The surface that this binder covers on its target, a galectin domain from an amniote, is built mostly from strands, with loops and a short helical stretch contributing. Much of it is aromatic or aliphatic, though acidic residues and exposed backbone also take part. Galectins are best known as proteins that bind galactose-containing sugars.

Every structure, contact and verdict below comes from computation, not from a laboratory measurement. Whether any of these designs binds in reality is unknown.

Target sequence: CSQNWTAPPFCNQGQRPHPASLSLISFISFNSLSACFFSLFPRFHINLKAGQDIALHINPRGQEQIVVRNSFLNGSWGPEERELPFNPFQPGQYFELSIRCGNHRFKVYVNGQPFFNYAHRYRNFPQIDTLQIDGDVVLSYIQC

Starting binder sequence, the first reference: MREVREKEFPFGGDRYRETLIIERSPRGTKVTRILENLDSDEGAPEELAFFFNIRLILFQPLQ

The two are predicted to dock like this:
Amino acid sequence: CSQNWTAPPFCNQGQRPHPASLSLISFISFNSLSACFFSLFPRFHINLKAGQDIALHINPRGQEQIVVRNSFLNGSWGPEERELPFNPFQPGQYFELSIRCGNHRFKVYVNGQPFFNYAHRYRNFPQIDTLQIDGDVVLSYIQC
Amino acid sequence: MREVREKEFPFGGDRYRETLIIERSPRGTKVTRILENLDSDEGAPEELAFFFNIRLILFQPLQ
Repeated sequence: CSQNWTAPPFCNQGQRPHPASLSLISFISFNSLSACFFSLFPRFHINLKAGQDIALHINPRGQEQIVVRNSFLNGSWGPEERELPFNPFQPGQYFELSIRCGNHRFKVYVNGQPFFNYAHRYRNFPQIDTLQIDGDVVLSYIQC
Repeated sequence: MREVREKEFPFGGDRYRETLIIERSPRGTKVTRILENLDSDEGAPEELAFFFNIRLILFQPLQ
């Protein structure tokens, strides 16, 4: 159930050494730091979908230390909800995300703690049948 | 990579089959849920909606 826990530590993707040894060290360090920089500021999203509609989009943005929530309905995004004081997601750690669908809102929990609520914009929420998880995160377990 | 999980369970006097289709790729993971009432053509009750109570364990890799 686990996915790759480690990425190549210093951009193994065919980076070529520079001719001079001092320039090579600087070049490799720069490229490796860039790869590590992206790793230190992960971005991912979780979508609950029905067809082309996204009833709930959850987008943690590590660099901004926020979690954006929105919906994509009938071909367009709605207003973003950003009112969270923090981003609880930490690289290198497992976390549990629970989503409960009430009649009026989604209730979302992280590691058992209340995280946010999201009032339904997609009214036919029983028709949601697809979970999409993209970006710097790996799904290890699902129970529904 | 593609994984299919099925289970059958009773609810409200009917039998249901839940199928999860889990598709993993370098971009991410997609989970599609199919819920079937095995005893009638009636739709499933709202209590059985996919996100009524769903729990995920996720890992953020070090990169």

In the starting model, the binder's residues 54 to 60 form a strand that runs along the target's G92 to I99 and also meets its V138 to Q143. A second binder strand, around T29 to R33, pairs with the target's D129 to I133. The loop at F50 to F52 covers the target's L48, C101 and I128 to L131, and the binder's R27 forms a salt bridge with the target's D134.

Each mutant below is compared with the reference, the best design so far.

### Histidine at 55, lysine at 58

The first mutant carries R to H at position 55 and L to K at position 58, both in the binder's last strand. R55 makes a salt bridge with the target's E96 and hydrogen bonds to Q143. L58 sits among the target's F95, L97, I133, V137 and L139, and its backbone pairs with F95.

This mutant is disfavored by the calculation, and the reference stands. The binder shifts in its modelled pose. H55 still hydrogen-bonds to E96, but K58 leaves the greasy cluster for the target's P42. A charged lysine probably suits that cluster poorly, although the paired mutations cannot be separated.

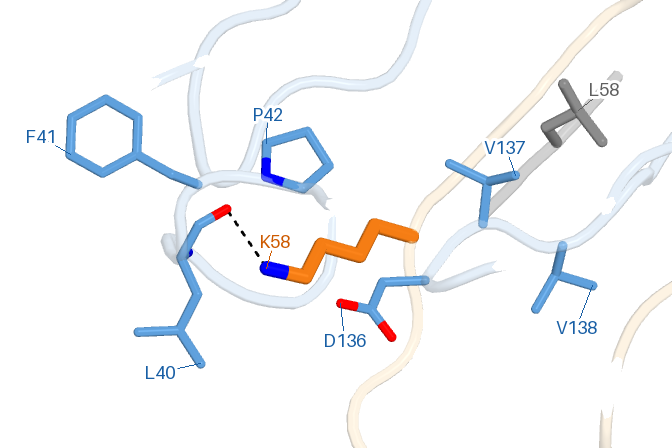
Close-up of L to K at position 58, with the old side chain gray, the new one orange and the target's L40, F41, P42, D136, V137 and V138 blue; the old binder is laid onto the new pose. Throughout, dashed lines are the polar contacts of just the one model drawn; the text follows the consensus of the predictions, so the two can differ.

### Proline at 51

The next mutant has a single mutation, F to P at position 51. In the reference, F51 lies in a loop against the target's L48, I128 and L131.

By the score, the mutant is superior, so P51 enters the reference. The proline keeps its contact with I128, gives up L48 and L131, and gains both side-chain contact and a backbone hydrogen bond with the target's C101. One inference is that this spot suits a compact side chain better than a bulky aromatic one.

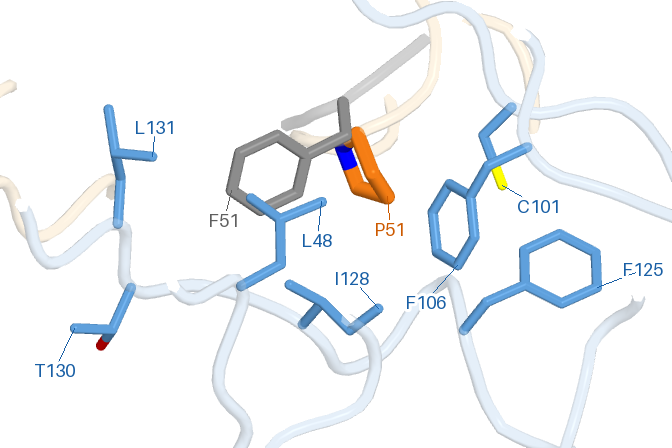
Close-up of F to P at position 51, with the target's L48, C101, F106, F125, I128, T130 and L131.

### Lysines at 27 and 52

Here R becomes K at position 27 and F becomes K at position 52, both in loops. R27 holds the target's D134 in a salt bridge and bonds through its backbone to G135. F52 meets the target only through a backbone hydrogen bond with C101.

The calculation favors this mutant, and both lysines are carried forward. K27 keeps the salt bridge and the backbone bond, while K52 keeps its backbone bond and adds one from its side chain to the backbone of C101. That extra polar contact may explain the gain, but the two mutations were never tested apart.

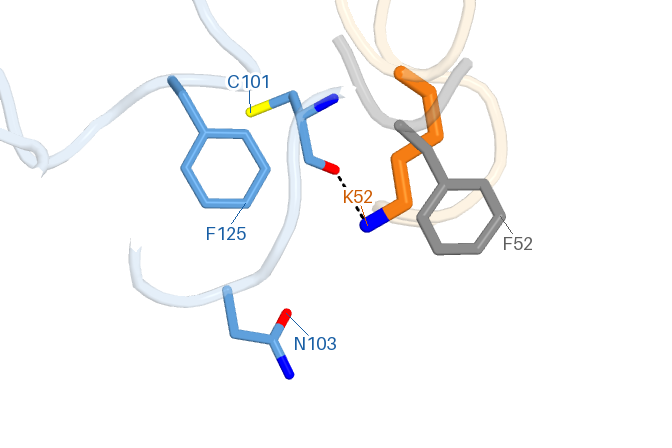
Close-up of F to K at position 52, with the target's C101, N103 and F125.

### Serine at 3, tyrosine at 50

This mutant combines E to S at position 3 with F to Y at position 50. E3, in the binder's first strand, contacts the target's W5 and hydrogen-bonds to it. F50, in a loop, rests against the target's I128, D129, T130, L131 and C144.

It is strongly disfavored by the calculation, and the reference is kept. S3 has no steady contact with the target. Y50 turns to the target's C101, F125 and P126, and the neighboring P51 loses its contacts with C101 and I128. Tyrosine's added polarity may fit poorly where F50 sat, though the loss at position 3 could also contribute.

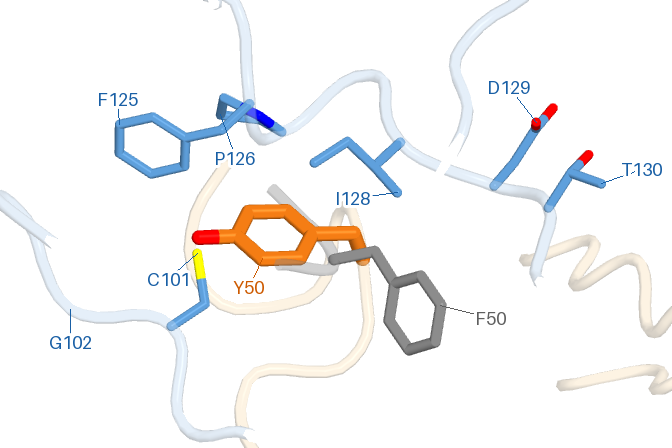
Close-up of F to Y at position 50, with the target's C101, G102, F125, P126, I128, D129 and T130.

### Arginine at 3, leucine at 50

The same two positions change again, with E to R at position 3 and F to L at position 50. The old contacts are those just described: E3 with the target's W5, and F50 with the stretch from I128 to L131 and C144.

The mutant is inferior by the score and is not adopted. R3 finds no lasting partner on the target, and L50 touches C101, F125 and I128 but not D129, T130, L131 or C144. Leucine is smaller than phenylalanine and not aromatic, which may be why it covers less of this patch; position 3 remains a possible cause too.

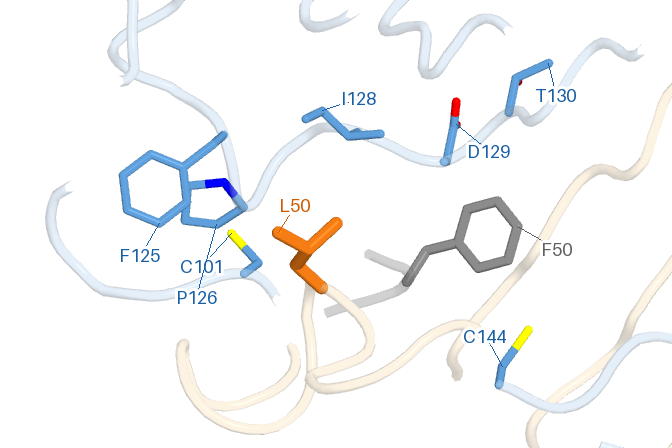
Close-up of F to L at position 50, with the target's C101, F125, P126, I128, D129, T130 and C144.

### Leucine at 57

A single mutation, I to L at position 57, alters the last strand. I57 touches the target's E96, S140 and Y141, and its backbone bonds to the latter two.

The score barely separates this mutant from the reference, which therefore stays. L57 exchanges E96 for the target's Y94 and retains both backbone bonds. Leucine and isoleucine are alike in size and greasiness, a likely reason for the small effect.

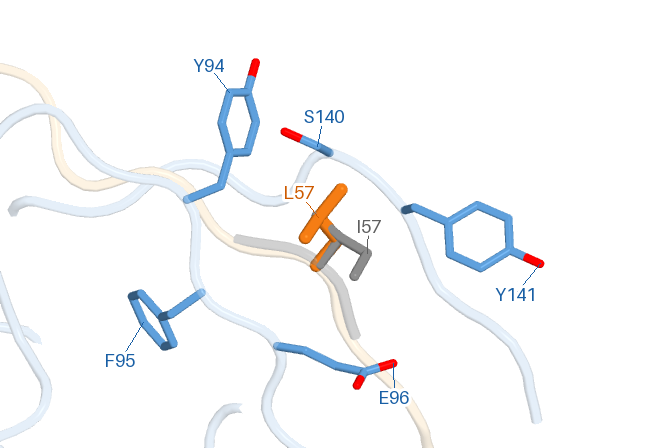
Close-up of I to L at position 57, with the target's Y94, F95, E96, S140 and Y141.

### Asparagine at 29

T to N at position 29 is the only mutation here. T29 pairs through its backbone with the target's I133 and rests on L139.

This mutant is disfavored by the calculation, leaving the reference in place. N29 preserves both contacts and even adds a side-chain hydrogen bond to the backbone of I133. Nearby, K27 loses its backbone bond to G135 and its packing against D134. The contacts at position 29 do not explain the result; the disturbance around K27 may.

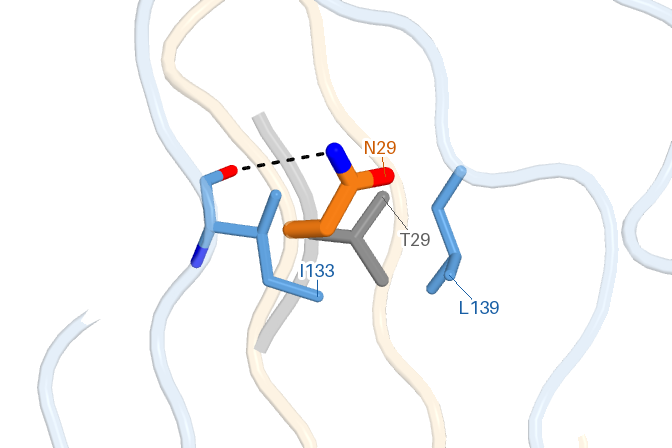
Close-up of T to N at position 29, with the target's I133 and L139; the old binder is laid onto the new pose.

### Threonine at 30

K to T at position 30 replaces a long charged side chain with a short polar one. K30 lies against the target's T130 and forms no salt bridge.

By the score, the mutant is level with the reference and is not carried forward. T30 only grazes the target's T130, L131 and Q132. The lysine's charge has no partner here, so losing it probably costs little.

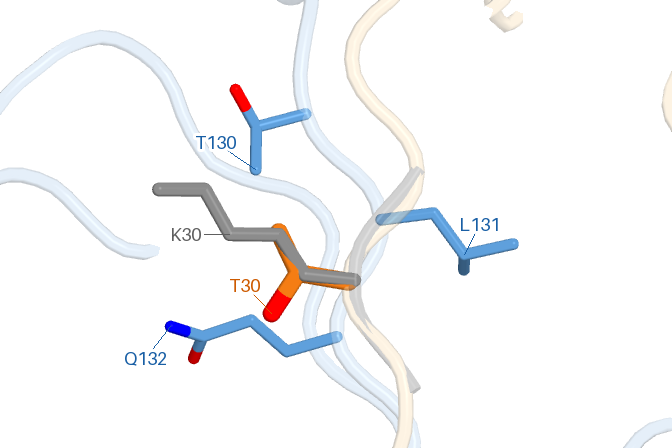
Close-up of K to T at position 30, with the target's T130, L131 and Q132.

### Leucine at 54, alanine at 57

Two mutations fall in the last strand, I to L at position 54 and I to A at position 57. I54 pairs through its backbone with the target's I99, while I57 touches E96, S140 and Y141 and bonds to the last two through its backbone.

The calculation gives no clear preference, and the reference remains. L54 keeps its backbone bond and reaches the target's C144. A57 keeps both of its backbone bonds but only the side-chain contact with Y141. The surviving backbone bonds may make the smaller side chain tolerable, or the change at position 54 may offset a loss.

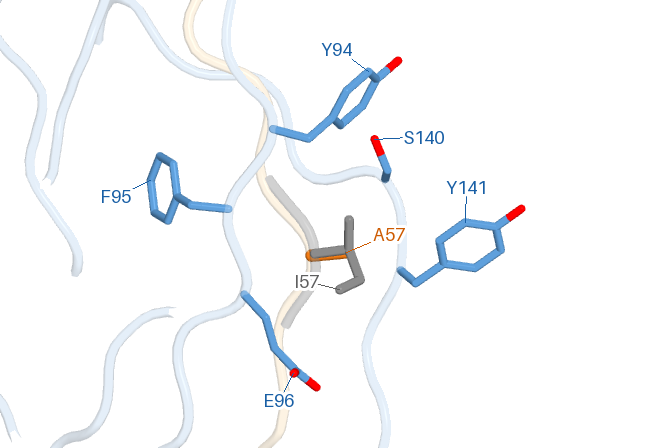
Close-up of I to A at position 57, with the target's Y94, F95, E96, S140 and Y141.

### Tyrosine at 59

The single mutation F to Y at position 59 adds a hydroxyl to an aromatic ring. F59 lies over the target's G92, Q93 and Y94, and its backbone pairs with V138.

Score and reference are practically matched, so nothing changes. Y59 reproduces every one of these contacts, although neighboring Q60 loses its packing against the target's F89, Q90 and F95. Keeping the aromatic ring probably accounts for the similarity.

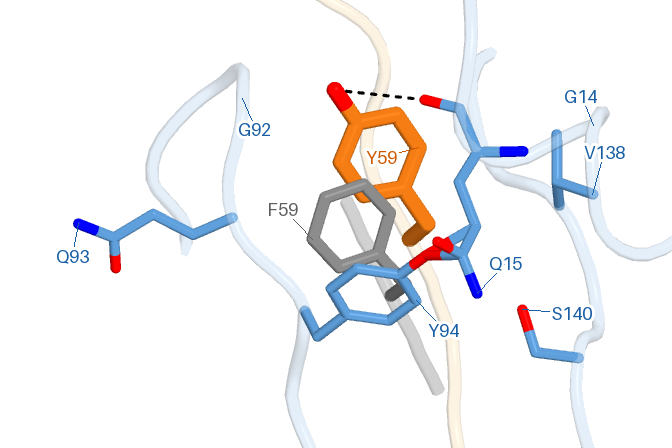
Close-up of F to Y at position 59, with the target's G14, Q15, G92, Q93, Y94, V138 and S140.

### Methionines at 5 and 46

This mutant pairs R to M at position 5 with E to M at position 46. R5 contacts the target's W5 and hydrogen-bonds to the backbone of N4. E46, in a loop, rests on the target's P126.

It is far inferior by the score, and the reference is retained. M5 merely brushes the target's F10, and M46 has no steady contact. Methionine cannot replace the hydrogen bond from arginine's charged side chain, a plausible part of the loss, but the shares of the two mutations are unknown.

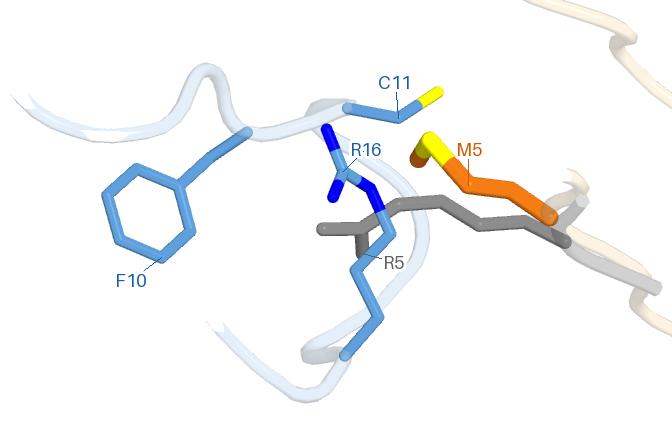
Close-up of R to M at position 5, with the target's F10, C11 and R16; the old binder is laid onto the new pose.

### Leucine at 28, tryptophan at 58

G to L at position 28 joins L to W at position 58. G28 just grazes the target's I133 and D134. L58 nestles against F95, I133, V137 and L139, with a backbone bond to F95.

The calculation disfavors the mutant, and the reference holds. L28 gains contact with D134, while W58 keeps only F95 and V137 and loses the backbone bond. Tryptophan may simply be too large for leucine's place, though L28 cannot be cleared.

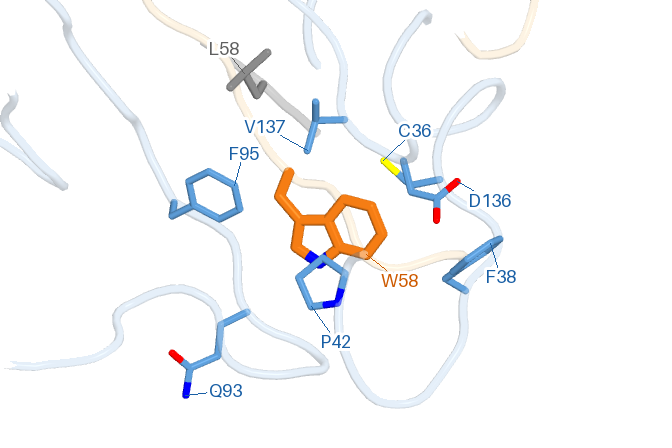
Close-up of L to W at position 58, with the target's C36, F38, P42, Q93, F95, D136 and V137; the old binder is laid onto the new pose.

### Valine at 49, isoleucine at 50

Adjacent loop positions change together, A to V at position 49 and F to I at position 50. A49 touches the target's P126, and F50 again covers I128 to L131 and C144.

By the score, this mutant is much inferior, and it is set aside. V49 still meets P126. I50 moves to C101, F125 and P126, abandoning all of F50's former contacts, and P51 loses its backbone bond to C101. The loss of an aromatic side chain at position 50 is a reasonable suspect, with V49 as a possible accomplice.

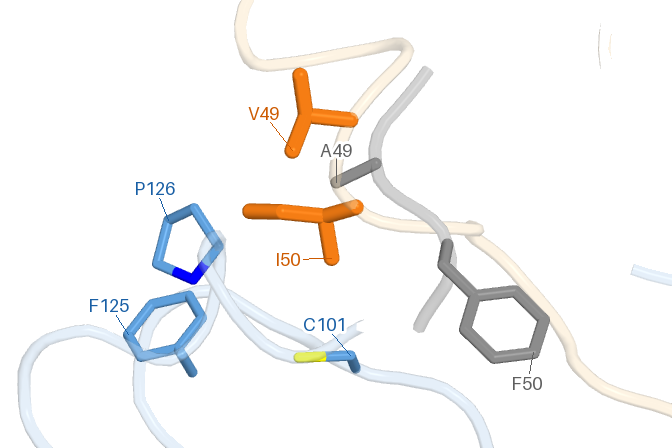
Close-up of A to V at position 49 and F to I at position 50, with the target's C101, F125 and P126; the old binder is laid onto the new pose.

### Threonine at 31, leucine at 61

V to T at position 31 and P to L at position 61 are made together. V31 pairs with the target's L131 through its backbone and lies against L131 and I142. P61 makes only light contact with P91, G92 and D136 to V138.

The calculation strongly disfavors the result, so the reference persists. T31 keeps the backbone bond but loses its side-chain contact with L131. L61 gains a backbone bond to D136 and firmer contact with D136 and V138. Threonine's greater polarity may suit position 31 less well, yet the contacts do not account for so large a drop.

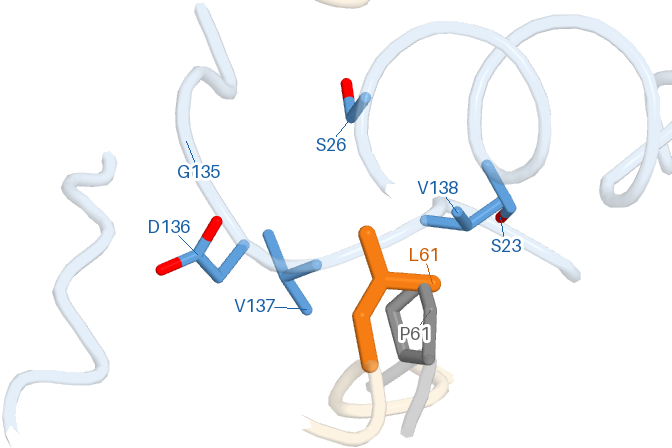
Close-up of P to L at position 61, with the target's S23, S26, G135, D136, V137 and V138; the old binder is laid onto the new pose.

### Phenylalanine at 52, leucine at 59

One mutation, K to F at position 52, restores the starting residue; the other is F to L at position 59. K52 bonds to C101 through both backbone and side chain. F59 covers G92, Q93 and Y94 and pairs with V138.

The mutant is inferior by the score, and the reference keeps K52 and F59. F52 retains only the backbone bond to C101, and L59 loses contact with G92. A lost polar contact and a lost aromatic ring are both plausible causes.

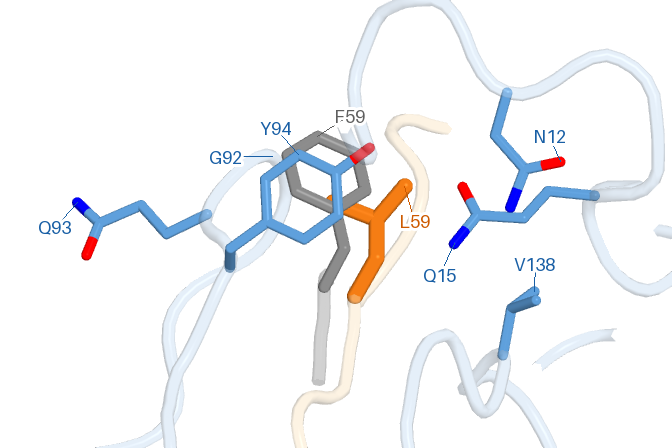
Close-up of F to L at position 59, with the target's N12, Q15, G92, Q93, Y94 and V138.

### Methionine at 18

E to M at position 18 removes a negative charge from the second strand. E18 touches the target's C1, and its backbone hydrogen-bonds to Q3.

The calculation rates the mutant about equal to the reference, which is unchanged. M18 gives up both contacts and rests on the target's C144 instead. E18's charge has no salt-bridge partner on the target, so its removal may matter little.

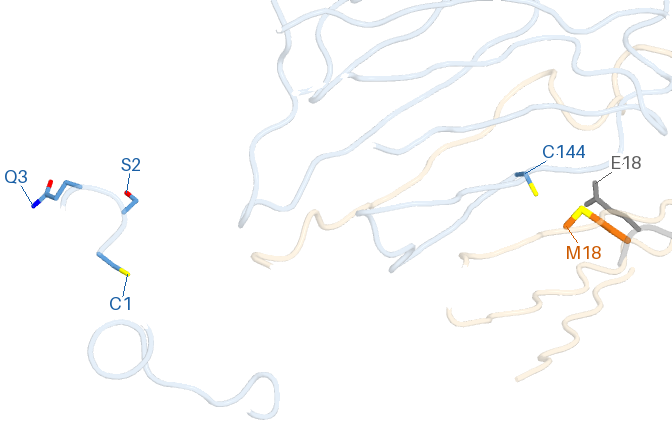
Close-up of E to M at position 18, with the target's C1, S2, Q3 and C144.

### What this target wants from a binder

The best design overall carries P51, K27 and K52, and its predicted standing is far above that of the starting binder.

Best binder sequence: MREVREKEFPFGGDRYRETLIIERSPKGTKVTRILENLDSDEGAPEELAFPKNIRLILFQPLQ

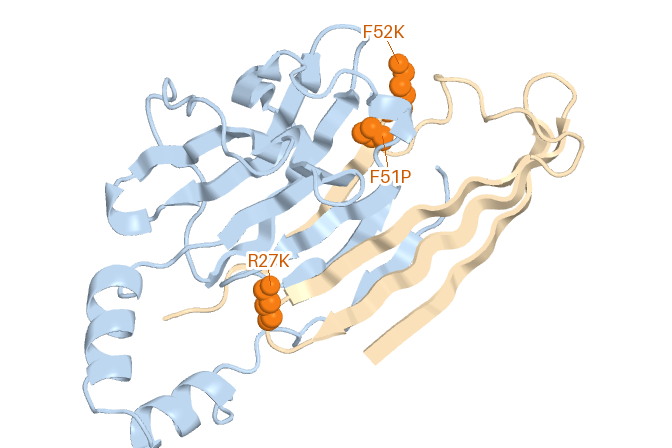
The whole complex, with the target pale blue, the binder pale orange and the side chains that differ from the start shown as orange spheres.

The predictions favor a binder whose last strand lies along the target's G92 to I99 and V138 to Q143, while a second strand pairs with D129 to I133. Within that frame, position 58 calls for a medium-sized greasy side chain: both lysine and tryptophan accompany losses there. Position 50 appears to want phenylalanine, since tyrosine, leucine and isoleucine all give up its contacts with D129, T130, L131 and C144. These lessons keep some doubt, because every mutant at either position carried a second mutation.

Proline at position 51 is the clearest gain, having been tested alone. At position 27, a positive charge faces the target's D134, and lysine serves at least as a workable alternative to arginine. Lysine at position 52 adds a bond to the backbone of C101, but its own share of the gain is unproven. Position 59 accepts either phenylalanine or tyrosine; leucine looks less suitable, though it was tried only alongside the loss of K52. At position 29, threonine is preferred to asparagine for reasons the contacts leave unclear.

Other positions are more forgiving. Position 57 accepts leucine, and apparently alanine, while positions 18 and 30 tolerate the loss of their charges. It seems prudent to avoid giving up the polar contacts that E3 and R5 make near the target's N4 and W5, placing charge or excess bulk at position 58, or changing positions 31 and 61 together.